Scientist: The target is Coenzyme PQQ synthesis D from Bacteroides, possibly a single domain of it: MFGKSNNKINILDVTPIRRSHISTYIMDDGRVRLGILRFKSKWVNKYFLPKKISPEIKVPLDVHGSEVWKLIDGNRTIRKIIIQLATHFENQVDYEERIVTYLYQLKKDQLIDFLSAR

The starting nanobody, numbered sequentially along its chain, is: QVQLQESGGGLVQAGGSLRLSCAASGRTLGDYQIGWFRQAPGKEREFVATVRWSDGSTVYADFVKGRFTLSRDNAKNMVYLQMNSLKPEDTAVYYCGAGKGWYGSPRPSRYDYWGQGTQVTVSS

Here is the predicted structure of the unmutated complex.
Amino acid sequence: MFGKSNNKINILDVTPIRRSHISTYIMDDGRVRLGILRFKSKWVNKYFLPKKISPEIKVPLDVHGSEVWKLIDGNRTIRKIIIQLATHFENQVDYEERIVTYLYQLKKDQLIDFLSAR
Amino acid sequence: QVQLQESGGGLVQAGGSLRLSCAASGRTLGDYQIGWFRQAPGKEREFVATVRWSDGSTVYADFVKGRFTLSRDNAKNMVYLQMNSLKPEDTAVYYCGAGKGWYGSPRPSRYDYWGQGTQVTVSS
Repeated sequence: MFGKSNNKINILDVTPIRRSHISTYIMDDGRVRLGILRFKSKWVNKYFLPKKISPEIKVPLDVHGSEVWKLIDGNRTIRKIIIQLATHFENQVDYEERIVTYLYQLKKDQLIDFLSAR
Repeated sequence: QVQLQESGGGLVQAGGSLRLSCAASGRTLGDYQIGWFRQAPGKEREFVATVRWSDGSTVYADFVKGRFTLSRDNAKNMVYLQMNSLKPEDTAVYYCGAGKGWYGSPRPSRYDYWGQGTQVTVSS
């Protein structure tokens, strides 16, 4: 009684959630910088080799990535995130695709997870 | 399309310095990150550092340990990798790559355009 859930689920109905090892820092200009605990992330360990290290890797997000990240709370579908950001992107034709691409990038980098769609 | 050309490689003694340049041309780089990778023979391409074009923010691999500094010159569409305190293990072909993204990523698959590479050789 199983199959691959992502083949049967509209990505827009998925709810992204931040992974627990990620800290969020909001800078004075409203941009976000992520803090990634070194020993909790396979991605960080592979590419940022952990020797003589601070406990966090800092990764700055740009203005677009910051606005999306602020809406990733485990309670809001990707569809709702896109709707809420229409004004920010001035309804540019490709903004939905840019947001979805970014969320997949975050998932691949183990910064977020996707909760089951309904 | 983005076109990338590296320069500045060469032979240097251990402890020395080199400055690599990556000239970018083509479309607007606003959503792009420009990153440096390196590849020694028989090894996978390894992330060195990346800079987001829009605001100049950087992400570095841990092995650089403050020895390498990445910067950009918006007016010239140039990215520079200043490499100091070079070690024989830094010997590799260095590539610059460009890819769209809203944060700096060490994954080579996130880069769609690549230069031809420049050889850096560090002798002991």

Colleague: All the structures and outcomes here come from a prediction model, so real binding may differ.

Scientist: The first step makes R52Y in the binder's CDR2 and W102T in its CDR3. What happens?

Colleague: Predicted affinity falls sharply. R52 hydrogen bonds to the backbone of target P60 and L61, while W102 nestles among target D62, H64, G65, F89, R98, I99 and Y102. The variant has no reliable pose, perhaps because threonine is too small to fill that space. The starting design remains the reference, the best so far, on which each step builds.

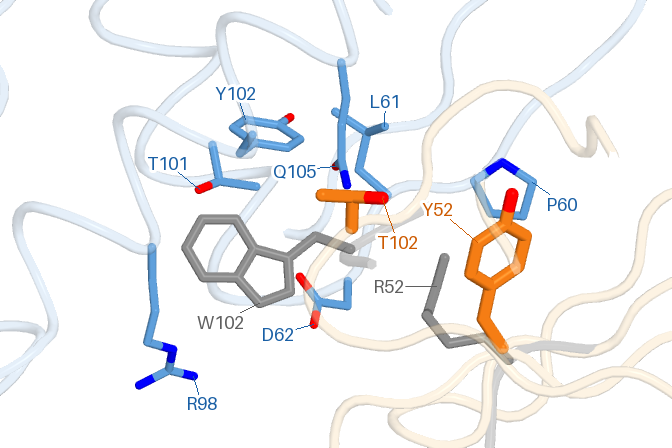
W102T and R52Y laid onto the reference pose near target P60, L61, D62 and Y102, with old side chains gray, new ones orange and target residues blue. These views use one predicted model apiece and draw its polar contacts as dashes; the text follows the consensus of the predictions, so the two can differ.

Scientist: What about R52S with W102Y?

Colleague: That is computed to be strongly unfavorable, and the binder's placement becomes uncertain. Tyrosine is aromatic, but smaller and more polar than tryptophan, so it may fit poorly against target F89 and I99. The simultaneous change at 52 leaves that unproven.

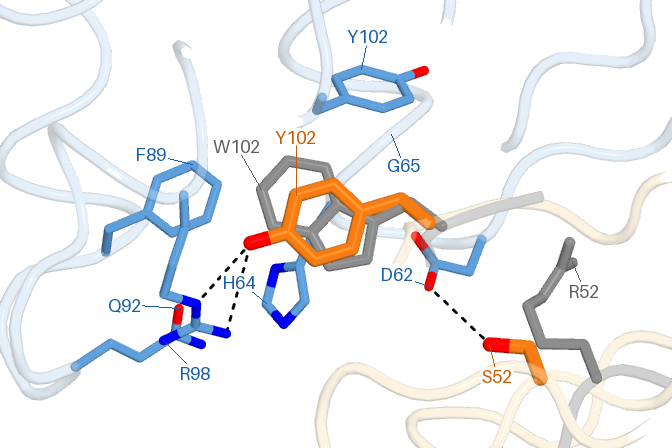
W102Y and R52S with target D62, H64, F89, R98 and Y102.

Scientist: And S105G with R110K, both in CDR3?

Colleague: Predicted affinity drops steeply, with no dependable pose. Binder S105 only grazes target D109, whereas R110 forms a salt bridge with it and hydrogen bonds to target Q105. Lysine keeps the charge, so altered hydrogen bonding or a loop loosened by glycine could be responsible.

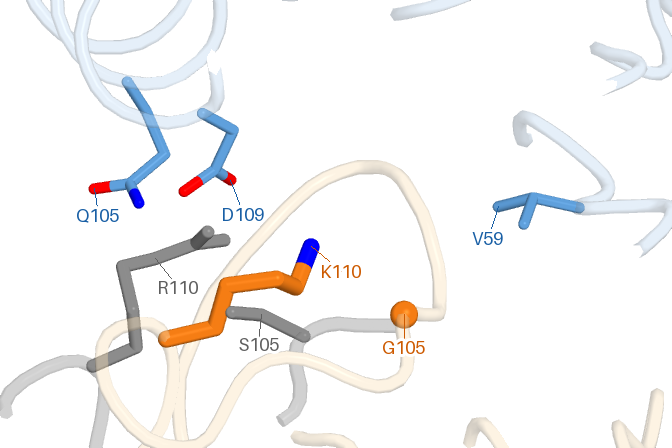
R110K and S105G with target V59, Q105 and D109.

Scientist: Suppose R52S is paired with Y103S in CDR3.

Colleague: The pair is computed to be highly unfavorable. Binder Y103 lies against target V59, L61, Y102, L106 and L111, and hydrogen bonds to D109 and the backbone of Q105. Tyrosine suits a greasy patch with a polar rim. Serine probably leaves much of it bare, though the model cannot settle on a complex.

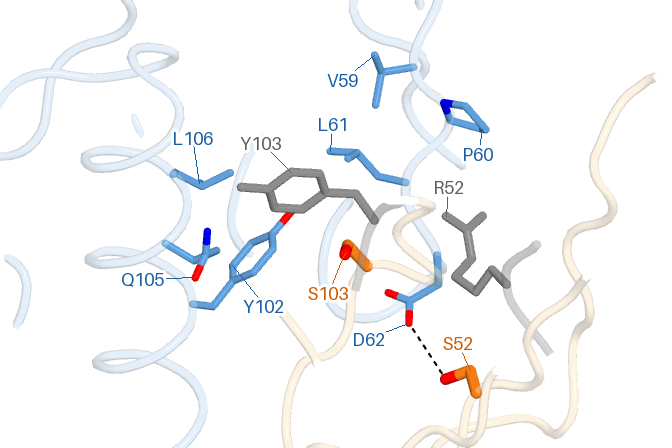
Y103S and R52S with target V59, L61, Y102 and L106.

Scientist: How do S54E and S57F in CDR2 fare?

Colleague: They bring a large fall in predicted affinity. Binder S54 brushes target D62, and S57 rests on target P60. With no trustworthy new pose, I can only suggest that glutamate repels the aspartate or that phenylalanine crowds the proline.

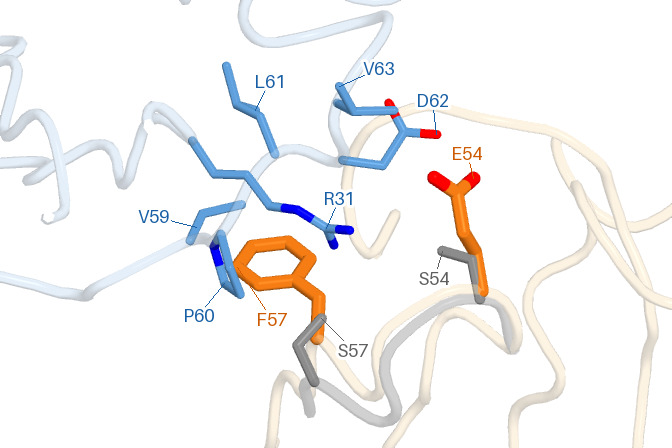
S57F and S54E overlaid on the reference pose near target R31, P60 and D62.

Scientist: What do Y103F and R107K in CDR3 do?

Colleague: Predicted affinity falls a long way, and the binding mode is unresolved. Phenylalanine keeps the ring but lacks the hydroxyl that probably bonds to target D109. Binder R107 pairs with that same aspartate and leans on target W43 and Y47, which lysine, without arginine's flat tip, may do less well. Either loss could matter.

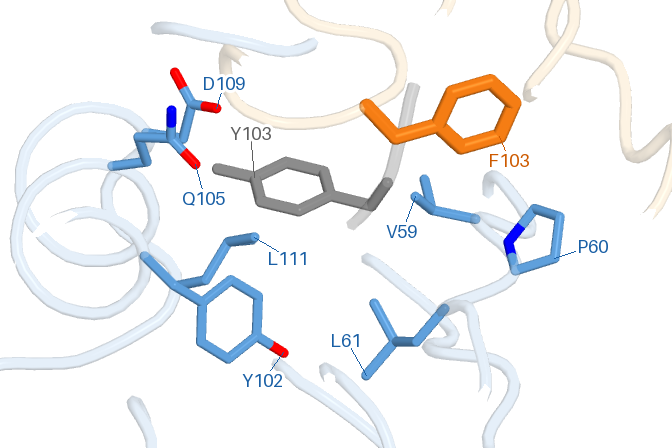
Y103F superimposed on the reference pose among target L61, Y102, D109 and L111.

Scientist: Take W102Q with P106V, also in CDR3.

Colleague: This is computed to be very unfavorable, leaving no clear pose. Glutamine offers little of tryptophan's broad nonpolar face. Binder P106 sits against target W43, Y47 and F48, and valine might disturb both that packing and the loop shape proline imposes.

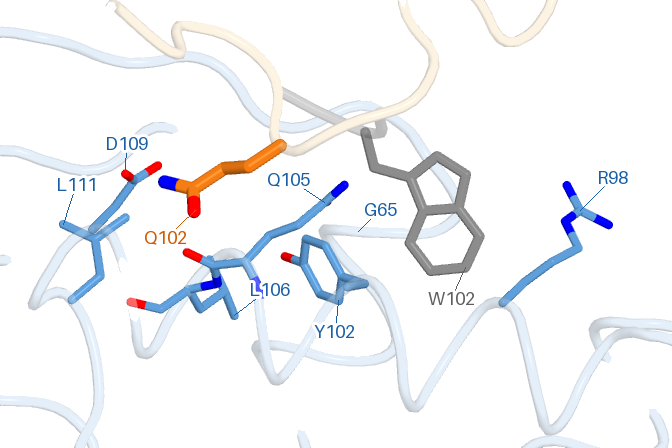
W102Q placed on the reference pose near target G65, R98 and Y102.

Scientist: And histidine at both positions, R52H and W102H?

Colleague: Predicted affinity plunges, and the model cannot place the binder reliably. Histidine has a ring, but a small, polar one. Every replacement for W102 so far is smaller, which suggests the site needs bulk, although each comes with a second change.

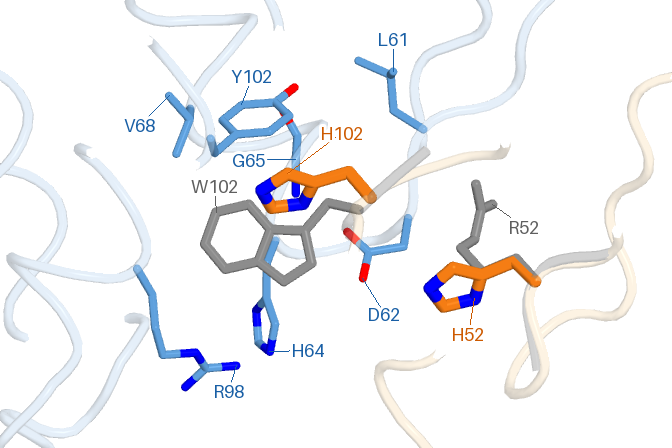
W102H and R52H laid over the reference pose beside target L61, D62, H64 and Y102.

Scientist: What comes of S54A in CDR2 with G101Q in CDR3?

Colleague: A steep loss of predicted affinity, without a credible pose. Binder S54 hardly meets target D62, and G101 hardly meets target Q105, so contacts explain little. Glycine may allow a backbone turn that positions the neighboring W102 and Y103.

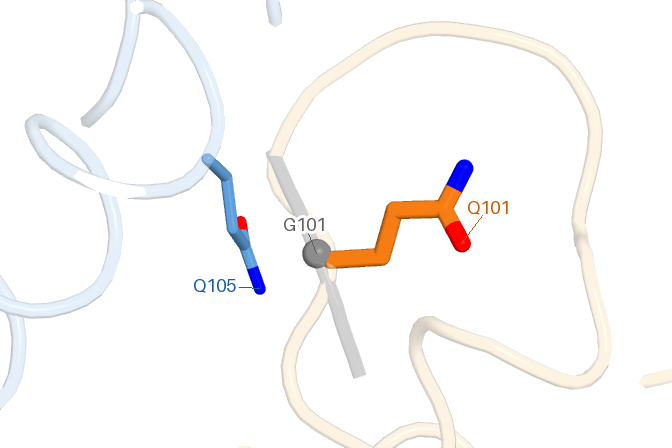
G101Q beside target Q105.

Scientist: Next is V59Y in CDR2 with G99L in CDR3.

Colleague: Predicted affinity rises, and this becomes the reference. The binder's valine touches only target P60, while tyrosine covers target V59 too, although binder S57 loses its contact with P60. A flat ring plausibly suits this nonpolar stretch of strand. Position 99 has no lasting target contact before or after, but leucine could help by shaping the loop, so the credit stays shared.

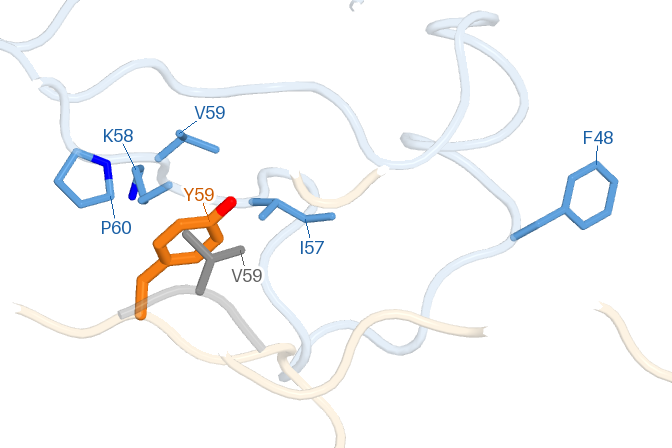
V59Y alongside target I57, K58, V59 and P60.

Scientist: From there, what about D55Y in CDR2 and Y103R?

Colleague: Together they are computed to be strongly unfavorable, and the pose becomes uncertain. Tyrosine cannot replace the salt bridge from binder D55 to target R31. Arginine at 103 might pair with target D109, but it would bring a charge into a patch rich in leucine.

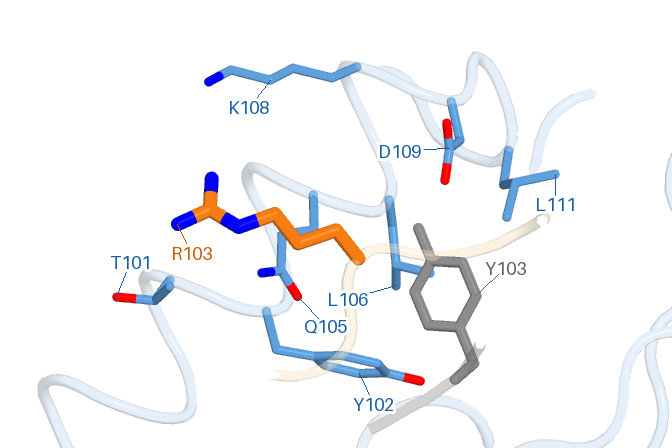
Y103R set onto the reference pose near target Y102, L106, D109 and L111.

Scientist: And Y59G with G101N?

Colleague: Down goes predicted affinity, by a wide margin, with no stable placement. Glycine removes the ring covering target V59 and P60. Asparagine adds a side chain where binder G101 only skims target Q105, possibly straining the loop.

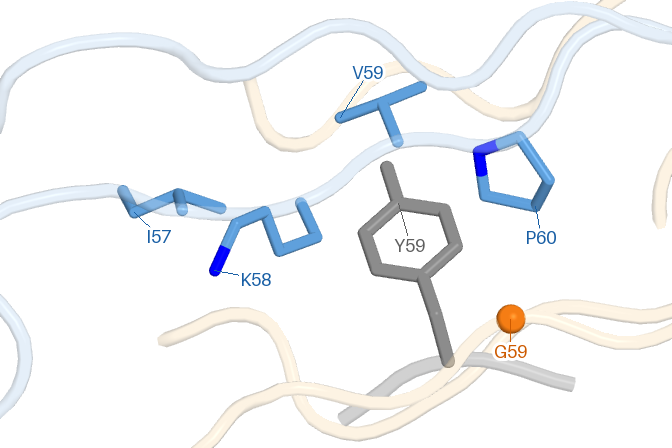
Y59G next to target I57, K58, V59 and P60.

Scientist: How about R52G with K100Q in CDR3?

Colleague: That is computed to be favorable, and both changes enter the reference. By now R52 touches target D62 but still sits near the positive target R31. Glycine gives up the contact and removes the likely repulsion. Q100 keeps the lysine's backbone hydrogen bond to target Q105 while shedding another positive charge.

Elsewhere, binder D31 regains a salt bridge with target R98, S57 returns to target P60, and Y103 bonds to the backbone of target L106, while R107 loses a bond to the backbone of target D109. Neither change is isolated, but R52 appears dispensable here, so its earlier replacements may have suffered from their partners.

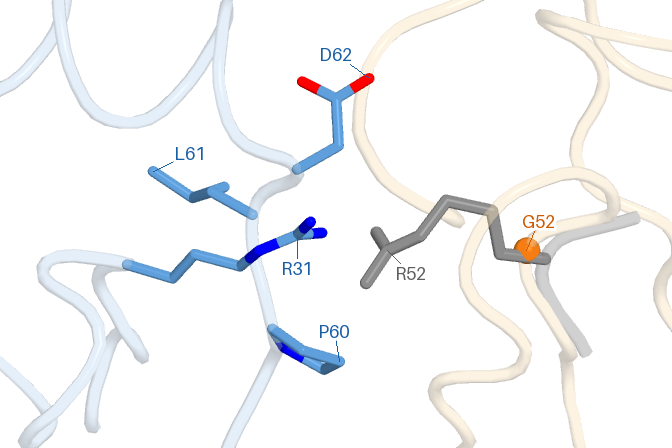
R52G with target R31, P60, L61 and D62.

Scientist: What follows from Y59H and R110N?

Colleague: Predicted affinity rises, making this the new reference. Histidine still covers target V59 and P60, so a smaller ring seems sufficient. Binder R110 has a salt bridge to target D109 but also lies against the positive K108. Neutral asparagine hydrogen bonds to both and stays against target Q105, which may suit this mixed charge better.

Binder W102 also reaches target V68, while R107 packs against target K108 and S109 makes a backbone hydrogen bond with it. Either change could contribute.

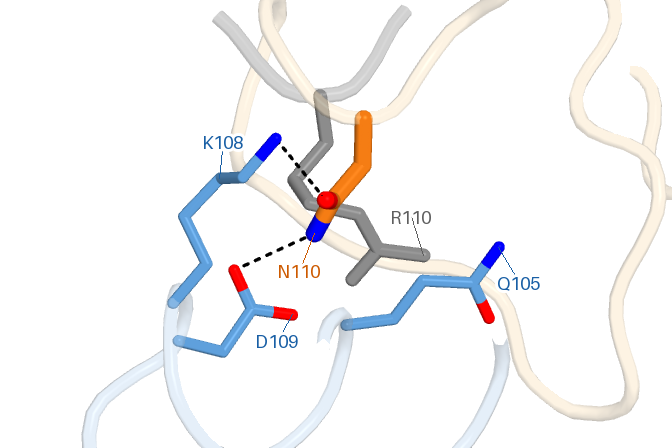
R110N with target Q105, K108 and D109.

Scientist: Now G101N with P106Y?

Colleague: The combination is computed to be heavily unfavorable. Both original residues make only glancing contacts in the reference. N101 now presses on target Q105 and Y106 on target P60, but the binder shifts. Its W53 meets target H64 and R98, and its S54 bonds to H64. Meanwhile, the salt bridges from binder D31 and D55 to target R98 and R31 disappear, as does the S57 contact. Replacing a glycine and a proline may reshape CDR3 at a cost the new contacts cannot repay.

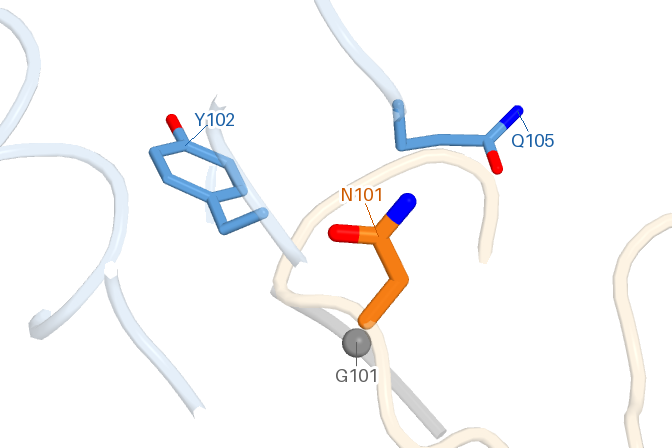
G101N beside target Y102 and Q105.

Scientist: What happens with G101L and Y103R?

Colleague: Predicted affinity falls drastically, and no convincing pose emerges. Arginine again replaces the ring lying against target L61, Y102, L106 and L111. Leucine fills a position with only faint contacts to target D62 and Q105, where the glycine's flexibility may be what counts.

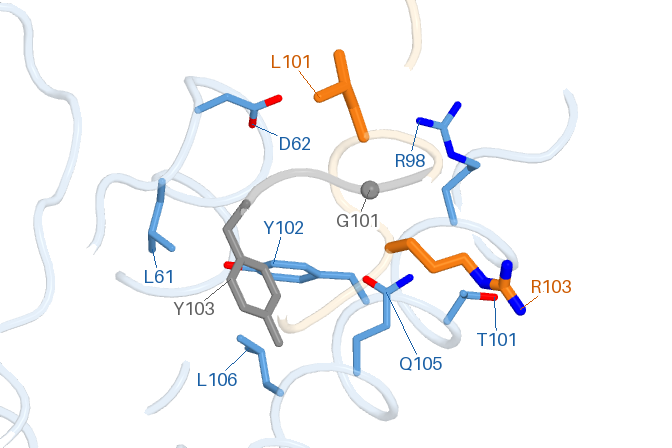
G101L and Y103R mapped onto the reference pose near target L61, D62, Y102 and Q105.

Scientist: And Q100T with Y103S?

Colleague: These are computed to be severely unfavorable, with the placement in doubt. Binder Q100 rests on target R98, which the shorter threonine might not reach. Serine retains a hydroxyl, but probably cannot span from the nonpolar patch to target D109 as tyrosine does.

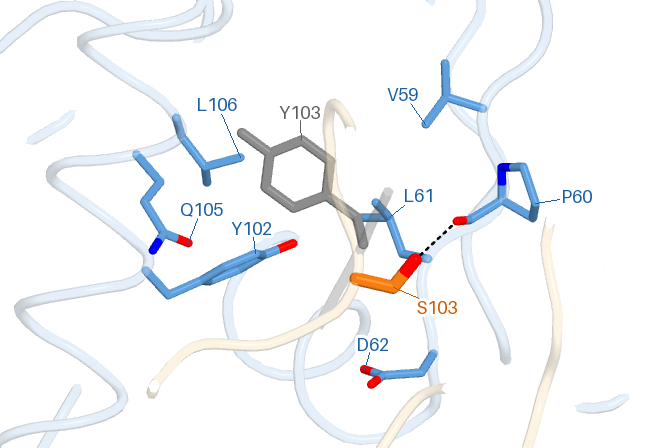
Y103S with target L61, Y102, Q105 and L106.

Scientist: What about R107Y with N110S?

Colleague: Predicted affinity falls, though less steeply, and the reference stands. Y107 touches target D109 but loses the arginine's salt bridge to it and hydrogen bond to the target K108 backbone. S110 keeps a bond to D109 but lets go of target Q105 and K108. Binder P106 gains contact with target V59, yet S57 leaves target P60, and Y103 loses its bonds to the backbone of target Q105 and L106. The thinner polar network is a plausible cause.

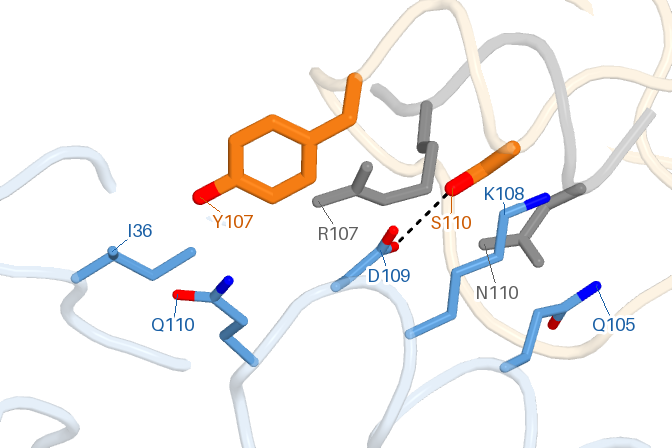
R107Y and N110S with target Q105, K108, D109 and Q110.

Scientist: Which design comes out best overall?

Colleague: The one carrying R52G, V59H, G99L, K100Q and R110N. Its predicted affinity is far above the start's, and its interface is modelled with confidence: QVQLQESGGGLVQAGGSLRLSCAASGRTLGDYQIGWFRQAPGKEREFVATVGWSDGSTHYADFVKGRFTLSRDNAKNMVYLQMNSLKPEDTAVYYCGALQGWYGSPRPSNYDYWGQGTQVTVSS

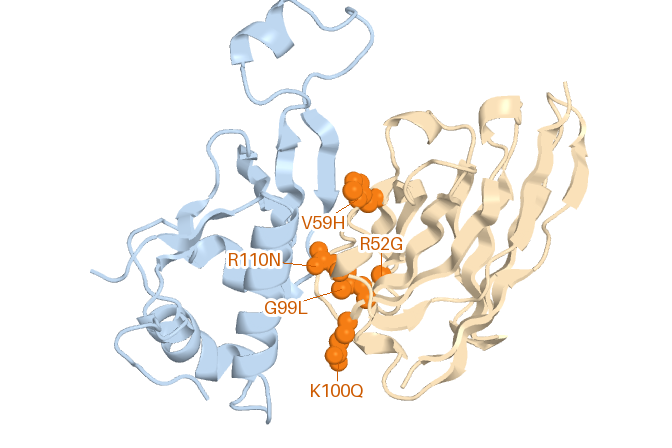
The whole final complex, with the target pale blue, the binder pale orange and side chains that differ from the start as orange spheres.

Scientist: So what does this target want from a binder?

Colleague: The predictions favor a CDR3 built around large aromatics. Tryptophan at binder 102 fills the site lined by target H64, V68, F89, I99 and Y102. Tyrosine at 103 covers target L61, L106 and L111 while hydrogen bonding at the rim. Around target Q105, K108 and D109, they favor arginine at binder 107 and neutral amides at 100 and 110.

Beyond CDR3, the favored design has a ring at 59 over target V59 and P60, a small serine at 57, and glycine at 52, which keeps positive charge away from target R31. Binder aspartates 31, 55 and 62 pair with target arginines 98, 31 and 38, respectively.

The predictions argue against shrinking W102, making position 103 small or charged, removing its hydroxyl, and replacing the binder's G101 or P106. Since every step combines changes, these preferences for individual positions remain inferences.